# Varying a minibinder against a Chitinophaga response regulator receiver domain

The binder covers a mostly helical surface on its target, a response regulator receiver domain-containing protein from Chitinophaga. There, leucine, phenylalanine and valine side chains lie alongside polar and charged ones.

Target sequence: MNKIKNVCVVDDDDLFQFVMRQHLERLQMVENVLKFSDGEQALTYIISNLEHPDLLPELILLDVNMPYMDGWQFMREFVKLEFPPGKMAKIYILSSSTHDSDLLKAKEFPVLAGYLVKPIGKPMIQQILSDLLPAHSEGS

Starting minibinder, 67 residues: QLSDAQFQEVFDSFTEMLMEKRPELSEEEAMERVLNFLGNYSDLFAEKAKQYFETGGNVELPLDKIQ

Here is the predicted structure of the unmutated complex.
């Protein structure tokens, strides 16, 4: 497999969504880019598709600060879900800052692949996608 | 606010303008620099995008901010 099937970007900032979509599409390493403006929309999509593994995201880029359901609330619900074997997405938390309390909160979720500070450019996106491809043995 | 189609139009136009001013850049390099500008200077981008639609594309790129 030379492409990641589904990448999900969860962020209420439309400009960030546009920028991230451009990076993801132009790298040609992703088949589908899914856009959600809050954690509830993303969580609802995932729950609705637990029996359809080909529709589940393989990667989620998740903003922390969103209205309604923020990134931490999303993570608390996400870890309760029962995924088909090997179908749990890799999740990167995206934030505007590296406050120590946010770093400590990230450690509460060992399922997280990483914690990144915006802005996020093409080299970082390319690295994340490369780590997901089958030719790499690195876990996170 | 701008629709996805309007973002795409402004992005494509700004990329072409950058390539005209800096012909040494490949298209991919120019796109990346314009994307970095959008991400780092969102308020200025919004101002330039508004000017773009109001003037039919007569806008001056802030080259010192597009790196």
């Amino acid at each position: 497999m030379n492409k990641i099937k589904n990448v999900c970007v969860v962020d209420d900032d439309d400009l960030f969504q546009f920028v991230m979509r451009q990076h993801l599409e132009r790298l040609q390493m992703v088949e589908n880019v899914l856009k959600f403006s809050d954690g509830e929309q993303a969580l609802t999509y995932i729950i609705s598709n637990l029996e359809h593994p080909d529709l589940l995201p393989e990667l989620i880029l998740l903003d922390v600060n969103m209205p309604y359901m923020d990134g931490w609330q999303f993570m608390r619900e996400f870890v309760k879900l029962e995924f088909p074997p090997g179908k749990m997405a890799k999740i990167y938390i995206l934030s505007s800052s590296t406050h120590d309390s946010d770093l400590l909160k990230a450690k509460e979720f060992p399922v997280l692949a990483g914690y990144l500070v915006k802005p996020i450019g093409k080299p970082m996106i390319q690295q994340i996608l490369s780590d997901l491809l089958p030719a790499h043995s690195e876990g996170s | 606010q701008l629709s996805d189609a309007q973002f795409q139009e402004v992005f494509d136009s700004f990329t072409e303008m950058l390539m005209e001013k800096r012909p040494e850049l490949s298209e991919e390099e120019a796109m990346e620099r314009v994307l970095n500008f959008l991400g780092n200077y969102s308020d200025l981008f919004a101002e330039k995008a508004k000017q773009y639609f109001e003037t039919g594309g007569n806008v001056e790129l802030p080259l010192d901010k597009i790196q």

Every structure and outcome here reflects a computed view of the interface, not a laboratory measurement. Each variant is made from, and compared with, the best design so far, called the parent.

## D12Y

Does D12Y make the association with the target less stable?

Yes, it is predicted to be far less stable. Binder Asp12, in helix 1, has no steady target contact, and with tyrosine there the binder cannot be placed reliably. The contacts do not explain the loss.

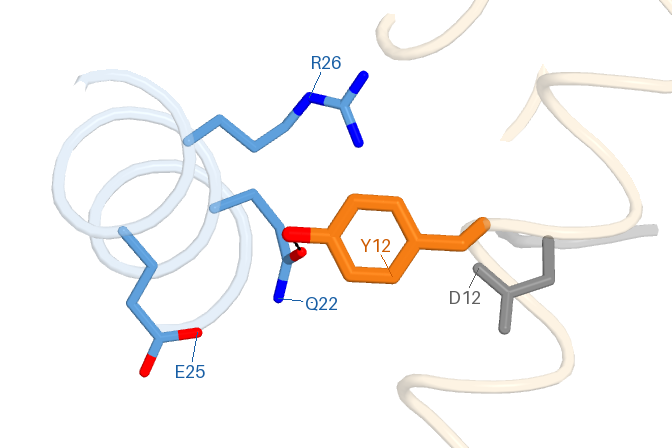
D12Y, with the old side chain in gray, the new one in orange, and target Gln22, Glu25 and Arg26 in blue. Dashes in these pictures mark polar contacts in a single prediction; the description keeps to bonds found in a majority of the models.

## L35W+F45M

In choosing designs to keep, should we expect L35W+F45M to bind worse than the parent?

Yes, predicted binding is worse. In the parent, Leu35 of helix 2 rests against target Val19, Gln22 and His23, and Phe45 of helix 3 against target Leu15. The variant has no dependable binding arrangement. Tryptophan may be too bulky, but either replacement could be responsible.

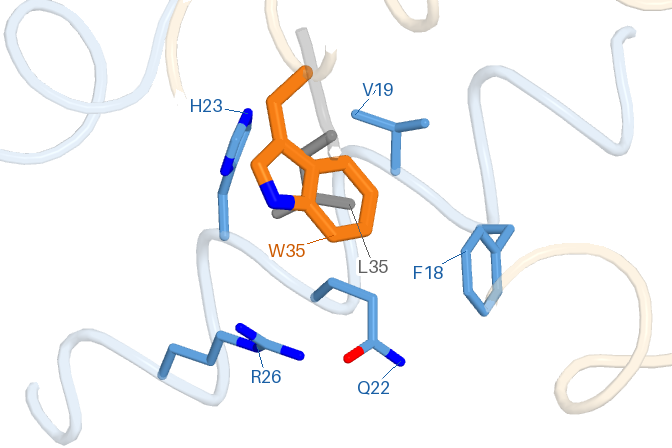
L35W with target Phe18, Val19, Gln22, His23 and Arg26.

## A46M

Can you tell me whether A46M damages the interface?

No, it greatly benefits predicted binding, and this variant becomes the parent. Binder Ala46, in helix 3, makes no lasting contact, whereas methionine reaches target Leu15. The longer nonpolar side chain probably buries more of that leucine.

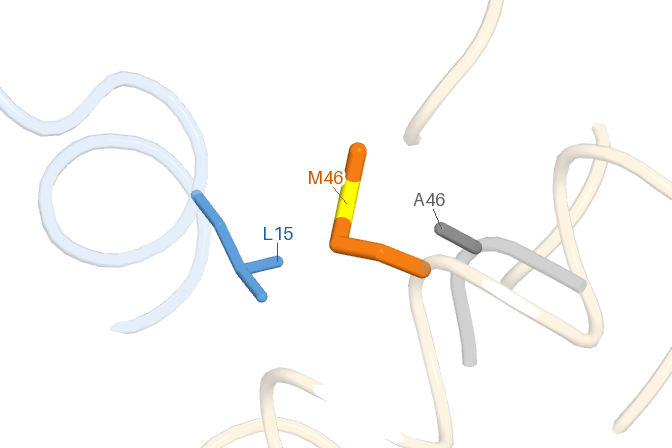
A46M with target Leu15.

## Q1S+M31A

Does Q1S+M31A gain or lose affinity compared with the parent?

It gains predicted affinity, and both replacements are carried forward. At the binder's N-terminus, Ser1 grazes target Asp14, where Gln1 had no steady partner. In helix 2, Ala31 gives up most of the packing that Met31 made with target Arg26.

Meanwhile, binder Glu27 forms a salt bridge with Arg26, and binder Phe11 settles against target Gln22 and Arg26. Removing the methionine may make room for these contacts, though neither replacement is tested alone.

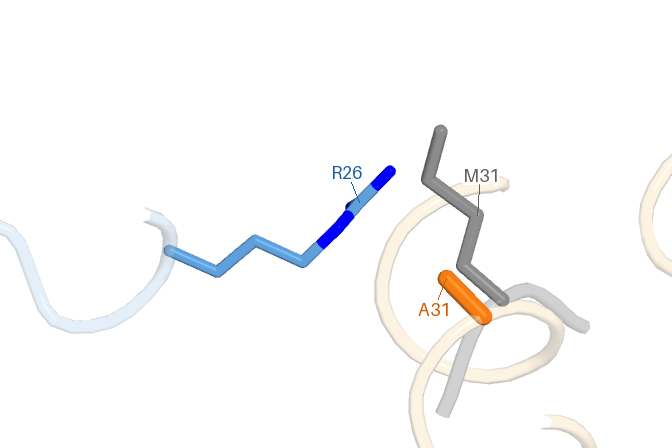
M31A with target Arg26.

## L35M

In the model, does L35M tighten or loosen the complex?

It loosens the modelled complex greatly. Binder Met35 still meets target Gln22 and His23 but loses Val19. Leucine's branched shape seems to fit here in a way that an equally nonpolar, unbranched chain does not.

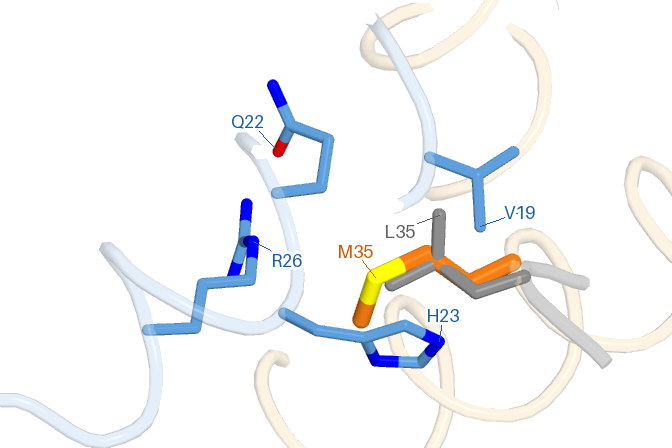
L35M with target Val19, Gln22, His23 and Arg26.

## E32M

Is E32M good or bad for binding?

Bad: predicted binding drops sharply. The parent's Glu32, in helix 2, lies against target Lys122 and forms a salt bridge with it. Methionine only brushes target His23, Arg26 and Lys122. Binder Phe11 also parts from target Arg26, and binder Met46 from target Leu15. Losing the charge pair may unsettle the wider interface.

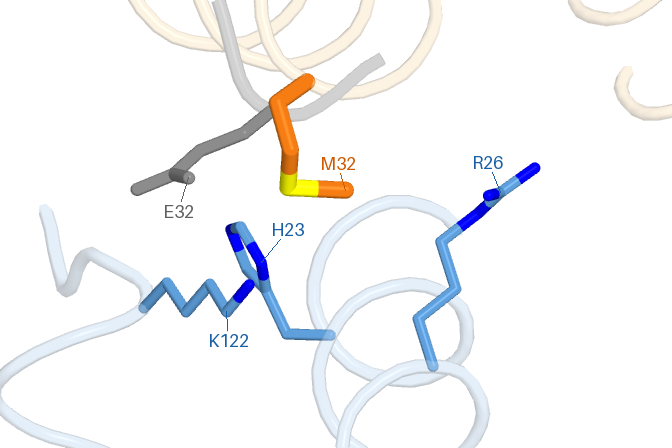
E32M with target His23, Arg26 and Lys122.

## L38M

Does L38M make the association less stable?

No, the computed association is more stable, and Met38 joins the parent. Like leucine, this helix 2 residue sits against target Leu15, Phe18 and Val19, while binder Phe11 loses its contact with target Arg26. The contacts do not account for the gain, though flexible methionine may follow the nonpolar surface more closely.

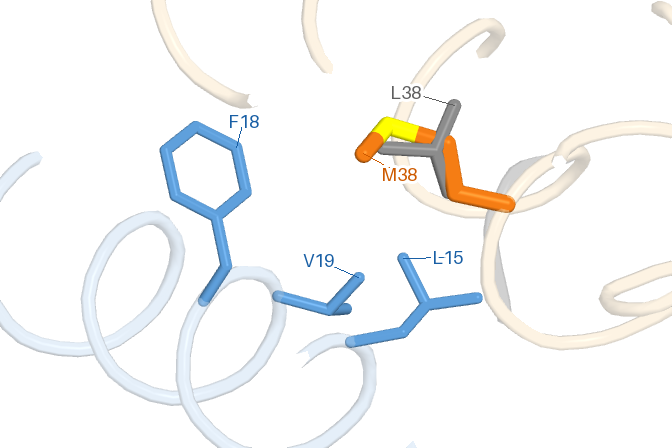
L38M with target Leu15, Phe18 and Val19.

## E28D+G39A

Should E28D+G39A bind the target worse than the parent?

No, it is predicted to bind about as well, and the parent stays. In binder helix 2, Asp28 keeps the salt bridge that the parent's Glu28 makes with target Arg26. Ala39 retains glycine's faint contact with target Pro119 and adds another with Val19, apparently too light to matter.

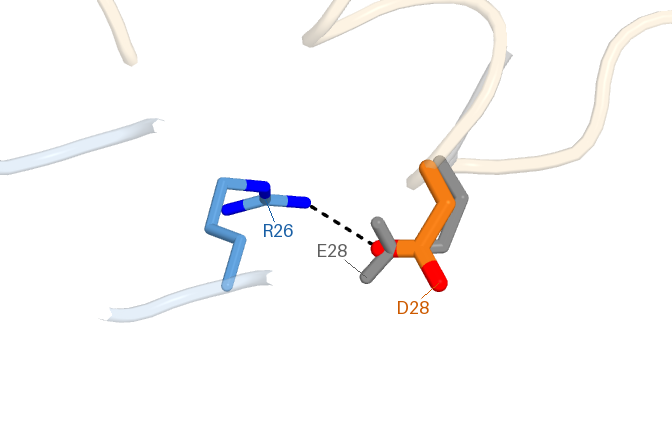
E28D with target Arg26.

## N40V

Would N40V damage the interface?

No, predicted binding holds, though the replacement is not kept. Binder Asn40, in helix 2, only skims target Pro119, while valine packs against it. Nonpolar valine suits a proline ring, but closer contact with this target loop brings no evident benefit.

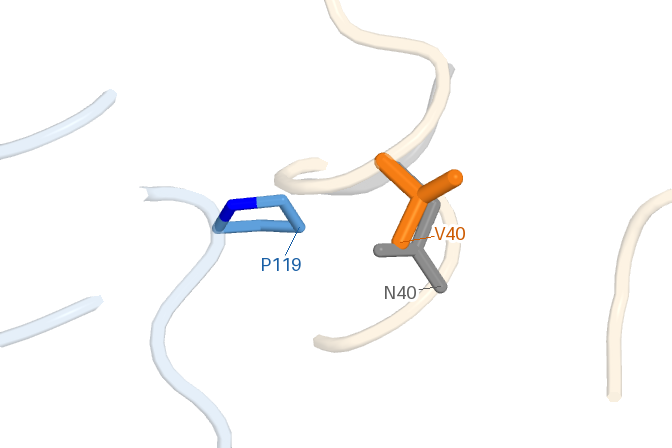
N40V with target Pro119.

## N36D

Does N36D gain or lose affinity for the target?

Neither; predicted affinity is conserved, and the parent stays. In binder helix 2, Asp36 grazes target His23 as asparagine does, and also Gly121. Binder Phe11 regains target Arg26. Position 36 is probably too lightly engaged for the new charge to count.

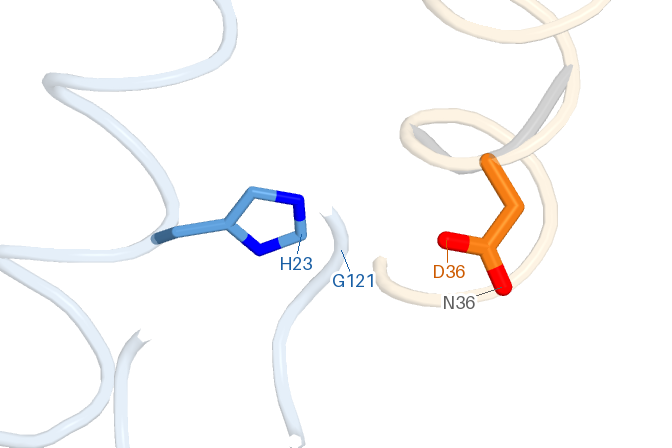
N36D with target His23 and Gly121.

## L35Y

Does L35Y tighten or loosen the modelled complex?

It is predicted to loosen it greatly. Binder Tyr35 hydrogen-bonds to target Gln22 and leans on Gln22 and Arg26, giving up leucine's contacts with Val19 and His23. Binder Gln8 loses its hydrogen bond to Gln22, Phe11 its packing there, and Glu27 its salt bridge with Arg26. The large ring appears to displace more than it contributes.

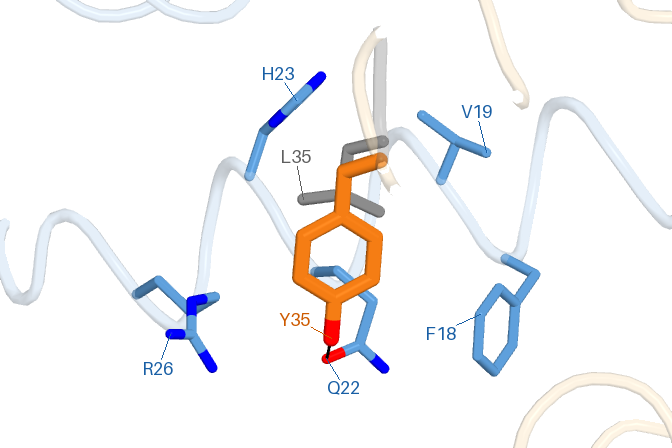
L35Y with target Phe18, Val19, Gln22, His23 and Arg26.

## L35P+F45Q

What about L35P+F45Q: good or bad for binding?

Bad: predicted binding falls steeply, and the binder's placement becomes uncertain. Proline may distort helix 2 where binder Leu35 meets target Val19, Gln22 and His23. Polar glutamine is also a less natural partner than binder Phe45 for target Leu15. Their effects cannot be separated.

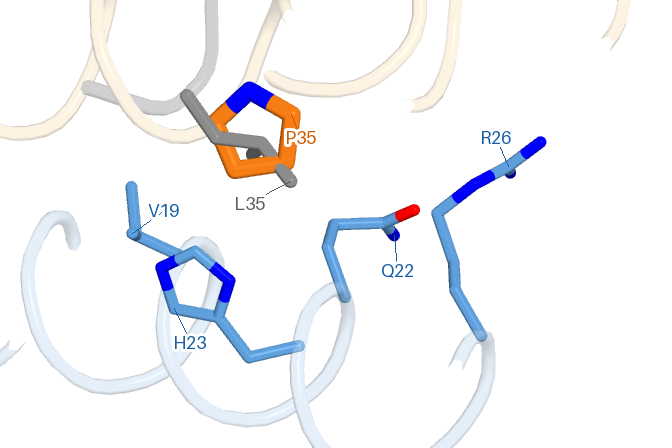
L35P with target Val19, Gln22, His23 and Arg26.

## E28Q

Does E28Q destabilize the association?

No, computed stability is about the same, and the parent is retained. Binder Gln28 offers target Arg26 a hydrogen bond in place of glutamate's salt bridge. A neutral polar partner seems sufficient, perhaps because binder Glu27 also pairs with that arginine.

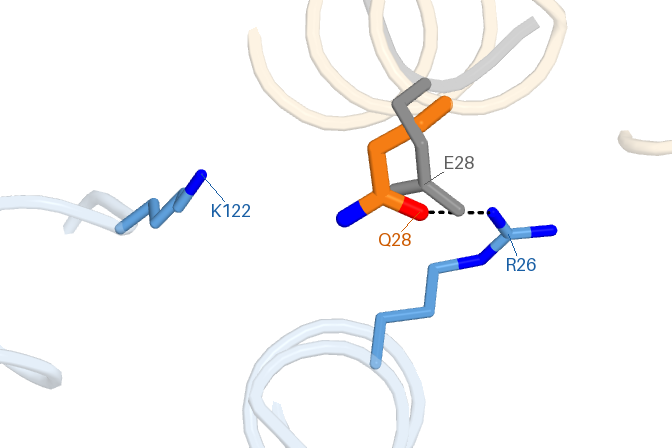
E28Q with target Arg26 and Lys122.

## E28D+D43E

Should we expect E28D+D43E to bind worse than the parent?

No, the prediction is about the same, and neither replacement is kept. Binder Asp28 again preserves the salt bridge with target Arg26. Position 43, in binder helix 3, has no steady target contact with either acid, so its length probably matters little.

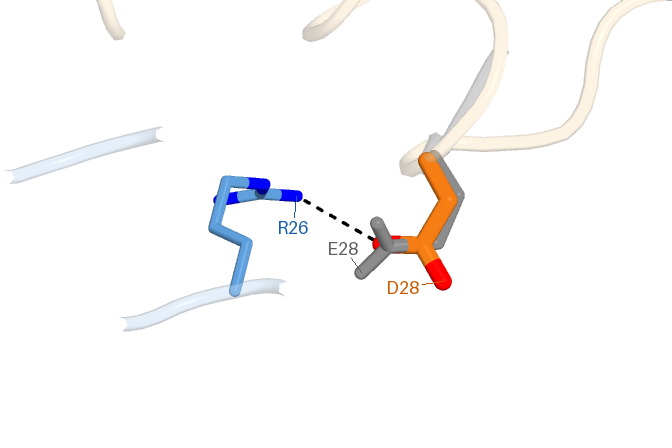
E28D with target Arg26.

## E32D

Can you tell me whether E32D harms the interface?

No, binding is predicted to hold, and the parent stays. Binder Asp32 keeps both the packing and the salt bridge with target Lys122, which also pairs with binder Glu28. Set beside E32M, this suggests that charge matters more than length at position 32.

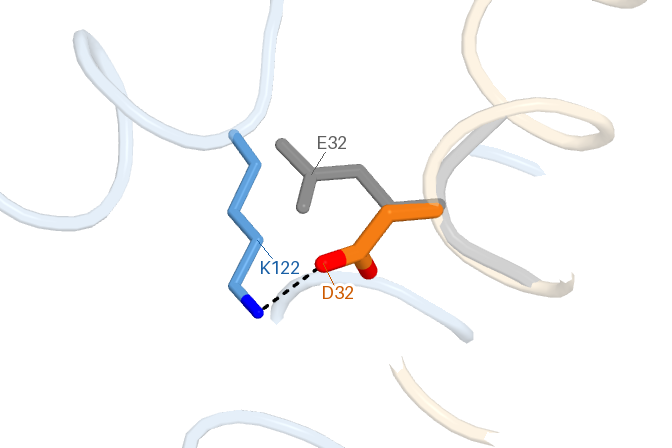
E32D with target Lys122.

## L2H

Does L2H gain or lose affinity relative to the parent?

Neither; modelled affinity is conserved, and Leu2 stays. This leucine, in the binder's N-terminal loop, just brushes target Asp14. Histidine has no steady contact, while binder Ser3 gains a hydrogen bond to Asp14. The small rearrangement seems to have little net effect.

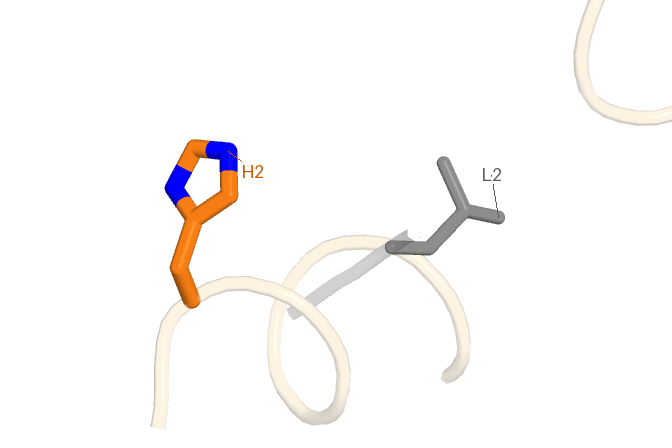
L2H, with the old binder laid onto the new pose and no target residue close enough to draw.

## Q8L+S42Y

In the model, does Q8L+S42Y tighten or loosen the complex?

It loosens the modelled complex. In binder helix 1, Leu8 still rests on target Phe18 but cannot make glutamine's hydrogen bond to Gln22. In helix 3, Tyr42 presses on target Leu15, which serine only grazes, and binder Met46 loses that contact. The missing hydrogen bond, competition for Leu15, or both could be responsible.

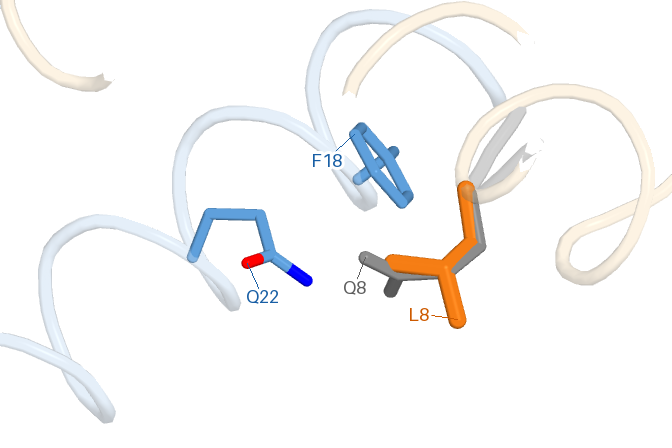
Q8L with target Phe18 and Gln22.

## F11I+S42T

Is F11I+S42T good or bad for binding?

Bad: predicted binding is far weaker. In binder helix 1, Ile11 keeps target Phe18 but loses phenylalanine's contact with Gln22, while Thr42 packs more fully than serine against target Leu15. Binder Asp4 picks up target Phe18 and a salt bridge with Arg21, and binder Glu27 loses target Arg26. The binder may shift without the aromatic ring, but neither replacement is isolated.

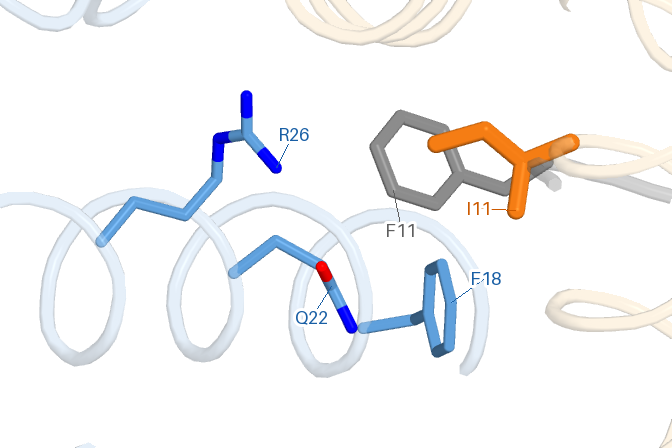
F11I with target Phe18, Gln22 and Arg26.

## F7L+G39A

Does F7L+G39A make the association less stable?

No, predicted stability is about the same, and the parent stays. In binder helix 1, Leu7 drops phenylalanine's contact with target Asp14 but still covers Leu15 and Phe18, which may be what matters. Binder Ala39 again skims target Val19 and Pro119.

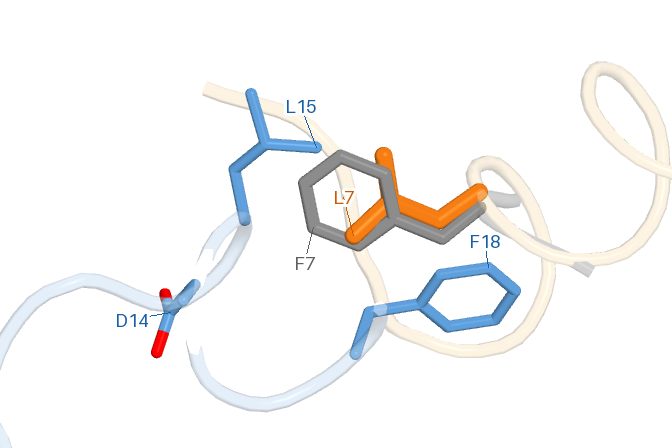
F7L with target Asp14, Leu15 and Phe18.

## Q1S+M31A+L38M+A46M

The best design in the series carries Q1S+M31A+L38M+A46M and is predicted to bind far better than the start.

Its sequence: SLSDAQFQEVFDSFTEMLMEKRPELSEEEAAERVLNFMGNYSDLFMEKAKQYFETGGNVELPLDKIQ

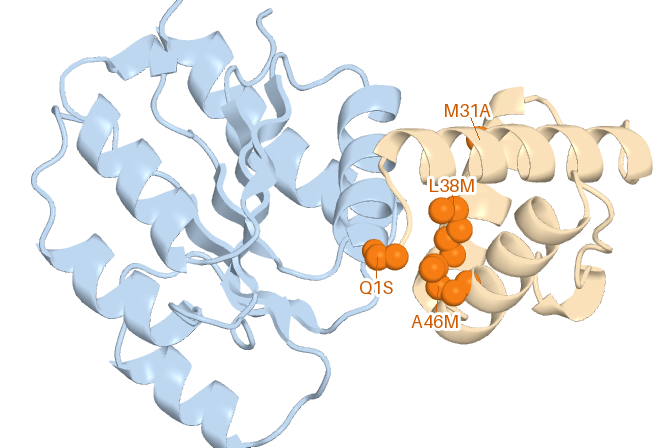
The whole final complex, with the target in pale blue, the binder in pale orange, and side chains that differ from the start as orange spheres.

What does this target want from a binder?

The predictions favor nonpolar cover over target Leu15, Phe18 and Val19, supplied by binder Phe7, Phe11, Leu35, Met38, Phe45 and Met46. Methionine is preferred to leucine at position 38 and strongly to alanine at 46. Position 35, however, favors leucine over methionine or tyrosine by a wide margin, so shape appears to count as much as hydrophobicity. Position 7 seems to accept leucine.

Around this patch, they favor an acid of either length at binder position 32, facing target Lys122. Binder Gln8 hydrogen-bonds to target Gln22, binder Asp4 pairs with target Lys35, and binder Glu27 and Glu28 pair with target Arg26, although position 28 also accepts aspartate or glutamine. A small Ala31 is favored in combination with Ser1.

The predictions argue against replacing binder Leu35, putting a nonpolar residue at 32, or putting tyrosine at 12. They also disfavor replacing Gln8 or Phe11 while enlarging Ser42. An added contact is no guarantee of better predicted binding, especially when existing contacts are lost along the way.